# Designing a minibinder for an HPr family phosphocarrier protein

The target is an HPr family phosphocarrier protein from Thermoprotei.

Target sequence: MTVEASFKILNRLGLHARPAALFVKTCRKFKSKIVIFKGDRMADAKNILQVLALDVNQGDEIKVVIEGEDEKEAYMEIENLIKKVLPEVDRG

Starting binder: HVDFAAMSPREARRFLEDTGYLDSVELVGIQVAEELERSGSEAAARALVEQHIDIVKRDFGSSDPNASFLNVTRELIYEAAERTLRANQ

In silico complex, binder last:
Amino acid sequence: MTVEASFKILNRLGLHARPAALFVKTCRKFKSKIVIFKGDRMADAKNILQVLALDVNQGDEIKVVIEGEDEKEAYMEIENLIKKVLPEVDRG
Amino acid sequence: HVDFAAMSPREARRFLEDTGYLDSVELVGIQVAEELERSGSEAAARALVEQHIDIVKRDFGSSDPNASFLNVTRELIYEAAERTLRANQ
Repeated sequence: MTVEASFKILNRLGLHARPAALFVKTCRKFKSKIVIFKGDRMADAKNILQVLALDVNQGDEIKVVIEGEDEKEAYMEIENLIKKVLPEVDRG
Repeated sequence: HVDFAAMSPREARRFLEDTGYLDSVELVGIQVAEELERSGSEAAARALVEQHIDIVKRDFGSSDPNASFLNVTRELIYEAAERTLRANQ
């Protein structure tokens, strides 16, 4: 049905500026619907305005919900992005 | 806080580039173009631009709606949208 996972945001800027742009660009590569949650607030992960408005900062936890034909591939890339890529390109 | 009221257009562009917000401006431009193609509504497209401006004001603490950096940001979003529309032809 869907893939759901929670992640702690480790990079300095969270999901703002260049990290946010990279996150959204990554999600836009997939056909699956991708939604992220910060508590009760949600954002379409392919919509840069919604992601920025969510105000995700370093140390915050987000839940990612992915549904679609490429949901497993999307999950793998999003996990790598949050756990490895963002912390390396946005050190702090 | 940075003094956005005193910032020149050239300084505003550099600030956006240095903070990484220029990358998000490009994506907003793409979404503006997509909205224009989907709805044909210039008003809806302008609303997306001003939505981003509100976020920029939040993130940088600016209360001046006509600050030079906000106008530069608008211009860059519209330029990115125009490039996207041309590329889609």

All structures and outcomes described here are computed predictions, untested by experiment.

## The end of helix 3

The first mutant is D59R+F60L. Binder Asp59 lies near the like-charged target Asp55, while binder Phe60 makes no lasting contact. The pair is predicted to improve binding and becomes the running best. Arg59 forms a salt bridge with target Asp55, hydrogen-bonds to target His16 and Asn57, and rests against the histidine, although binder Val28, Ile55 and Arg58 give up some contacts. Relief of charge repulsion is a plausible cause, but neither substitution is tested alone.

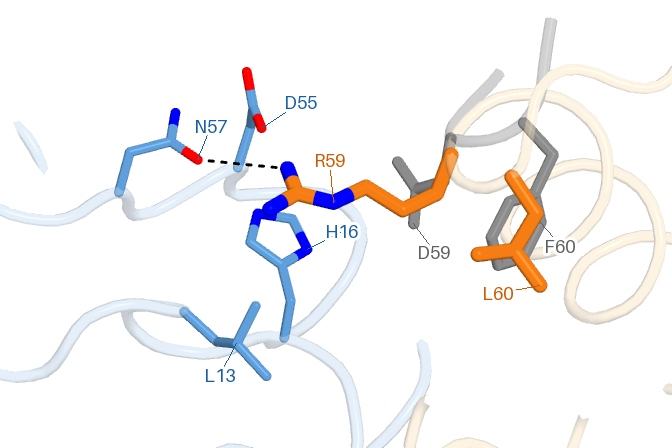
D59R+F60L, with old side chains in gray, new ones in orange, and target Leu13, His16, Asp55 and Asn57 in blue. Here and below, any dashes link polar atoms that lie close in one sampled model; the text follows the consensus of the predictions, so the two can differ.

## The surface around target Ala17 and Leu49

Y21K replaces a helix 2 tyrosine that lies against target Ala17. Predicted binding is greatly reduced. The mutant cannot be placed reliably on the target, so its contacts are unknown. A flexible, charged lysine is probably a poor substitute for an aromatic ring beside a nonpolar residue.

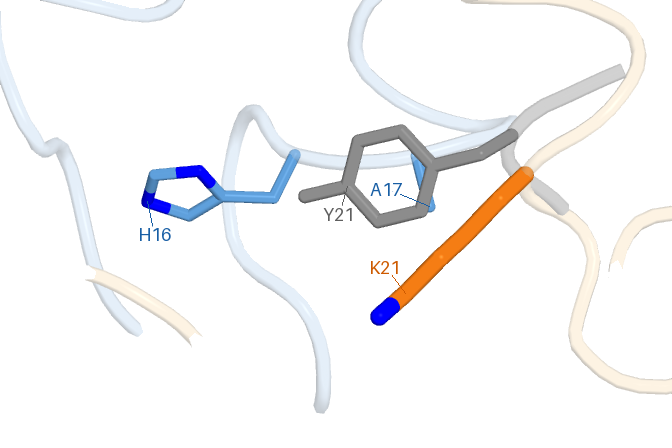
Y21K, shown with target His16 and Ala17.

T19H+L48T changes Thr19 in helix 1, which grazes target Leu13 and Ala17, and Leu48 in helix 3, which sits against target Leu49. This mutant comes out far behind in the prediction. His19 only brushes the alanine, and Thr48 hardly reaches the leucine. Losing hydrophobic contact to a shorter, more polar threonine could explain the result, though His19 may share the blame.

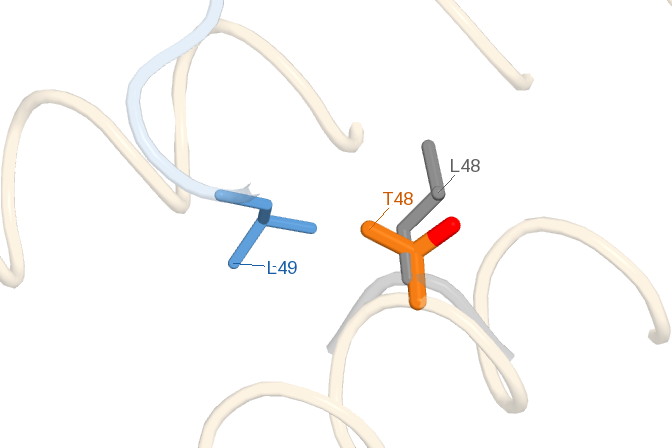
L48T beside target Leu49.

H52F alters another helix 3 residue that touches target Leu49. The modelled interaction gets much stronger, and H52F joins the running best. Phe52 contacts both Leu49 and Leu52 of the target, and binder Val28 regains its contact with that Leu49. Elsewhere, binder Glu17 gains a backbone hydrogen bond to target Arg18, and binder Asp23 shifts its salt bridge from that arginine to target Lys25. A nonpolar ring likely suits the leucine patch better than the polar imidazole does.

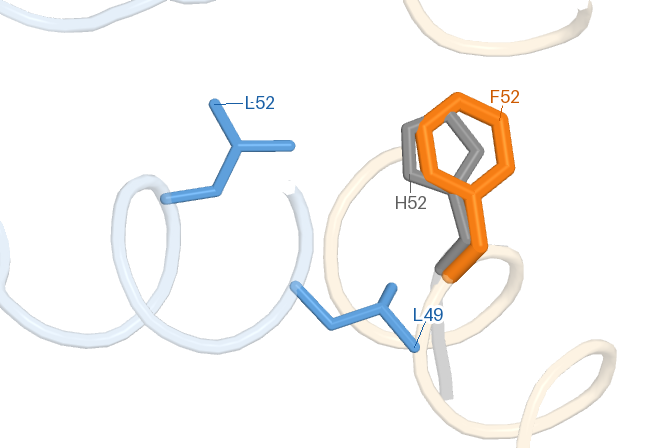
H52F with target Leu49 and Leu52.

## The edge near target His16

In R59V+N66D, the binder's arginine, which now simply leans on target His16, changes together with a loop asparagine that has no stable partner. Predicted binding is essentially unchanged, and neither substitution is kept. Neither Val59 nor Asp66 holds a contact with the target. Unless their effects cancel, the arginine is dispensable, suggesting that the earlier gain owed more to removing Asp59, or to F60L.

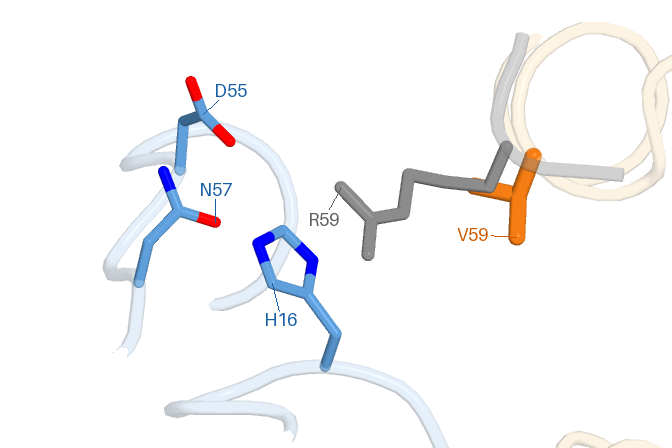
R59V with target His16, Asp55 and Asn57.

## The patch formed by target Ile48, Leu49 and Leu52

S24Y replaces a helix 2 serine that lightly touches target Ala17, Ala21, Ile48 and Leu52. It is predicted to impair binding severely. Tyr24 contacts target His16, Ala17, Ala20, Ile48 and Leu52 and hydrogen-bonds to the Ala17 backbone. However, binder Glu17 and Gly20 lose their backbone hydrogen bonds with target Arg18, and binder Val28 leaves target Leu49. The large ring probably gains its own contacts by displacing its neighbours.

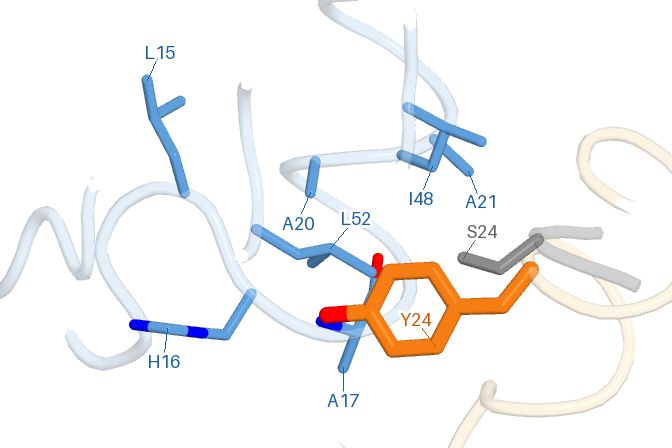
S24Y among target residues including His16, Ala17, Ala20, Ile48 and Leu52.

F52W enlarges the binder ring that spans target Leu49 and Leu52. The mutant comes out behind in the prediction. Trp52 retains only the first of these leucines, with which binder Val28 loses contact. The bulkier indole seems to fit this surface less well than a phenyl ring.

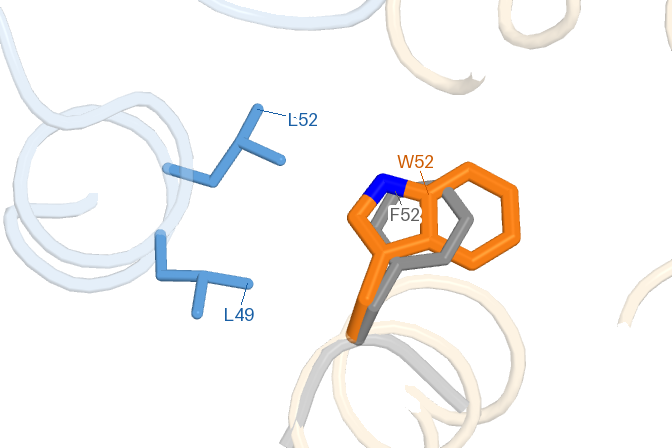
F52W beside target Leu49 and Leu52.

V28Y changes the helix 2 valine resting on target Leu49. The modelled interaction gets much weaker. Tyr28 reaches target Ile48 as well, but binder Leu27 loses target Ala21, and binder Leu48 loses target Leu49. As at position 24, added bulk appears to disturb the surrounding fit.

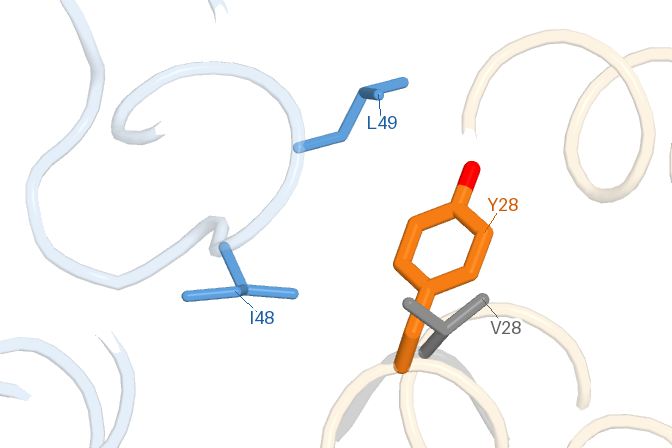
V28Y with target Ile48 and Leu49.

## Polar contacts in and beside helix 2

G20D+E34D changes a loop glycine whose backbone hydrogen-bonds to that of target Arg18, and a helix 2 glutamate paired with target Arg28. The combination is predicted to be very harmful. Asp20 keeps the backbone bond and adds a salt bridge to the same arginine, and Asp34 preserves its charge pair, but binder Glu17 loses its hydrogen bond to target Arg18. These contacts hardly explain so large an effect. The loop may need glycine's conformational freedom, or position 34 may need glutamate's reach.

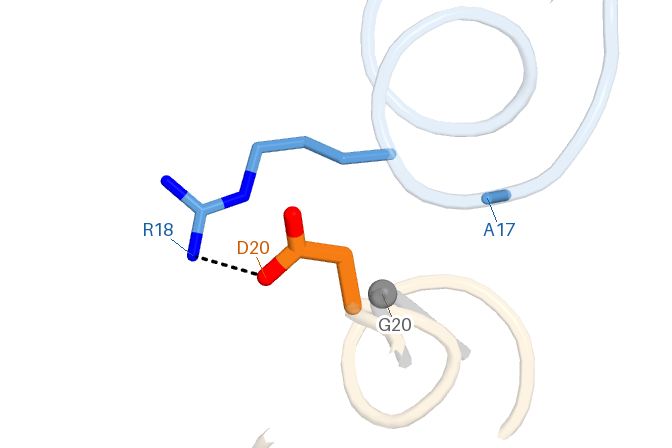
G20D with target Ala17 and Arg18.

D23E lengthens the acidic helix 2 side chain that pairs with target Lys25. Predicted binding stays about the same, so the running best retains Asp23. Glu23 instead lies against target Arg18 and forms a salt bridge there. Either basic partner apparently serves about equally well.

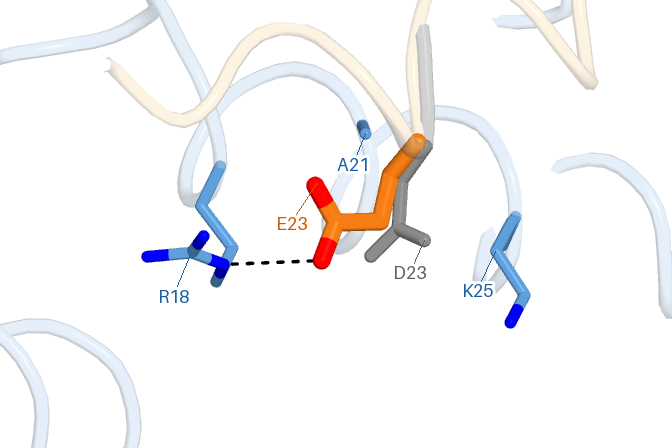
D23E with target Arg18, Ala21 and Lys25.

S24L+Q31N replaces the binder's lightly engaged Ser24 along with Gln31, also in helix 2, which touches target Asn47 and hydrogen-bonds to it and to the backbone of target Ile48. Predicted binding is sharply reduced. Leu24 settles against target Ala17, Ala21 and Ile48, while Asn31 loses the hydrogen bonds and only skims the surface. Asparagine is probably too short, and leucine may crowd its site, but the effects cannot be separated.

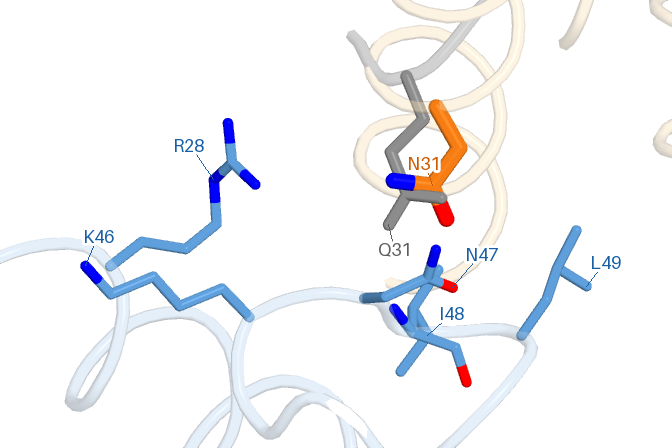
Q31N with target Arg28, Lys46, Asn47, Ile48 and Leu49.

## The loop after helix 3

A67D puts a negative charge on a binder loop position with no persistent target contact. It is predicted to be helpful and is carried into the running best. Asp67 has no persistent partner either, so the contacts do not explain the gain.

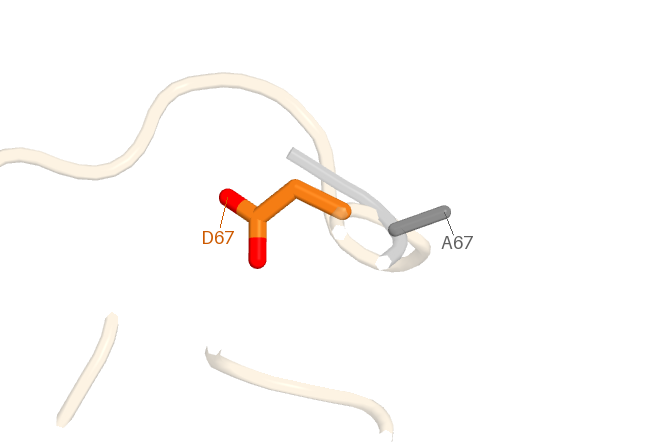
A67D, with no target residue close enough to be drawn.

## Contacts from target His16 to the leucine patch

Y21I removes the binder tyrosine, which now lies against both Ala17 and Leu52 of the target. The substitution is predicted to impair binding. Ile21 merely grazes the alanine and misses the leucine, while binder Asp23 switches from target Lys25 to Arg18. Hydrophobic character alone seems insufficient without tyrosine's length and shape.

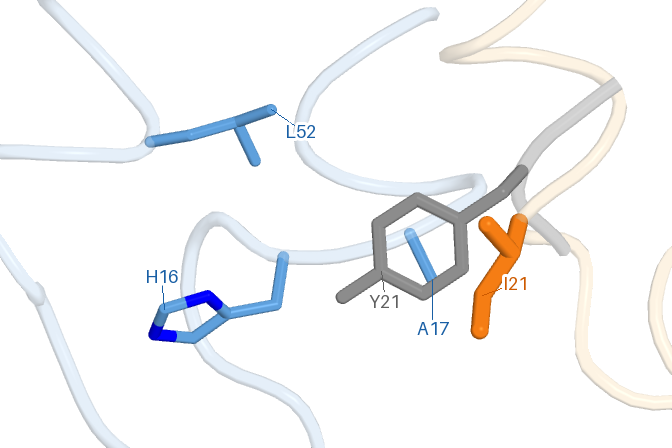
Y21I with target His16, Ala17 and Leu52.

R59K exchanges the binder arginine touching target His16 for another basic residue. It is predicted to be harmless but brings no clear gain, and Arg59 stays. Lys59 keeps the histidine contact and adds a hydrogen bond to it. This fits a position that tolerates varied side chains once the negative charge is gone.

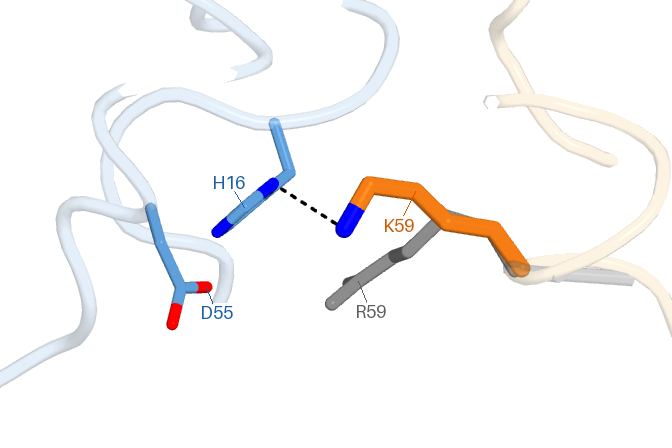
R59K with target His16 and Asp55.

Y21F+F52W removes the hydroxyl from the binder ring touching target Ala17 and Leu52, and enlarges the ring touching target Leu49 and Leu52. In the prediction, this mutant falls far behind the running best. Phe21 holds no stable contact, and Trp52 again keeps only target Leu49. F52W alone cost less on the earlier running best, which hints that the tyrosine hydroxyl matters, although Y21F is not tested separately.

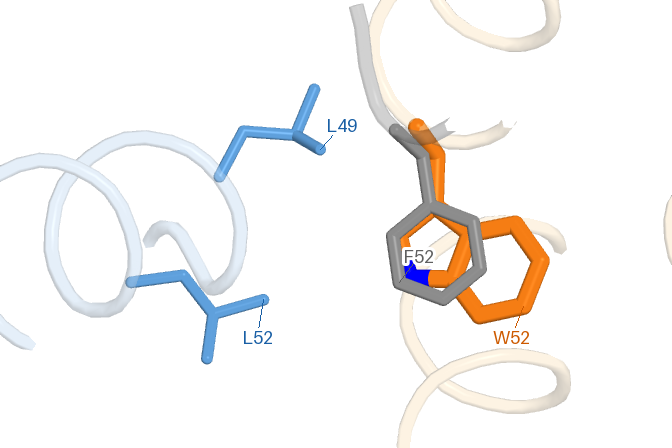
F52W from the double mutant, with target Leu49 and Leu52.

Q51E introduces a charge at a helix 3 glutamine that flanks target Leu49. Predicted binding is about unchanged, and the substitution is not kept. Glu51 maintains the contact, though binder Tyr21 loses touch with target Leu52. The contact at position 51 probably relies on the methylene groups that both side chains share.

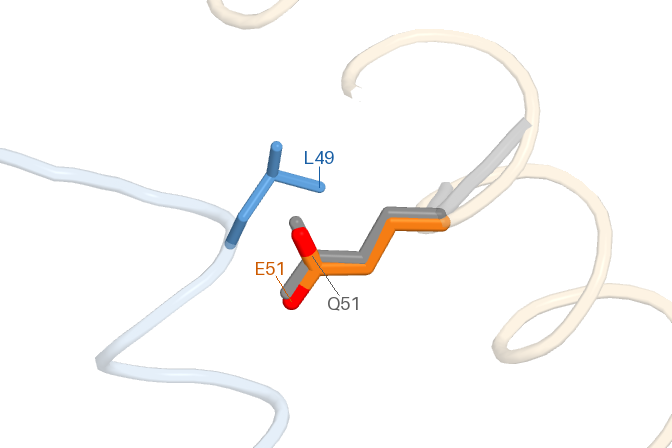
Q51E beside target Leu49.

## The interface as a whole

The overall best design carries H52F+D59R+F60L+A67D. It comes out far ahead of the starting binder in the prediction, and its interface is modelled with confidence.

Final binder: HVDFAAMSPREARRFLEDTGYLDSVELVGIQVAEELERSGSEAAARALVEQFIDIVKRRLGSSDPNDSFLNVTRELIYEAAERTLRANQ

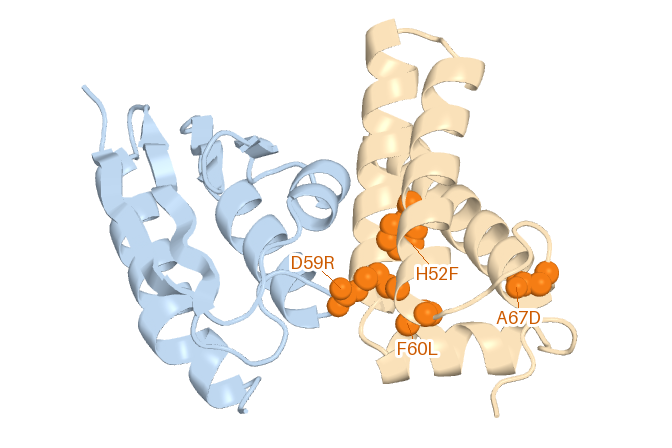
The final complex, with the target in pale blue, the binder in pale orange, and side chains that differ from the start as orange spheres.

The predictions favor a closely fitted hydrophobic centre. Binder Phe52, preferred over histidine and tryptophan, covers the target's Leu49–Leu52 patch together with binder Leu48, Gln51 and Ile55. On helix 2, Tyr21 is the best residue tried against target Ala17 and Leu52, while Leu27, never varied, meets target Ala21, Val24, Lys25 and Ile48.

Around this centre, they favor keeping binder Gly20 against the backbone of target Arg18, binder Gln31 within reach of target Asn47 and Ile48, and binder Glu34 opposite target Arg28, though the evidence for each comes from double mutants. Position 23 accepts either acid, position 59 seems best without a negative charge near target Asp55, and aspartate is favored at 67 for reasons that remain unclear.

The changes to avoid, according to the predictions, are bulky residues at binder positions 24 and 28, replacement of Tyr21, and probably shorter side chains at 31 and 48. A larger residue that touches more of the target can still reduce predicted binding if its neighbours lose their fit.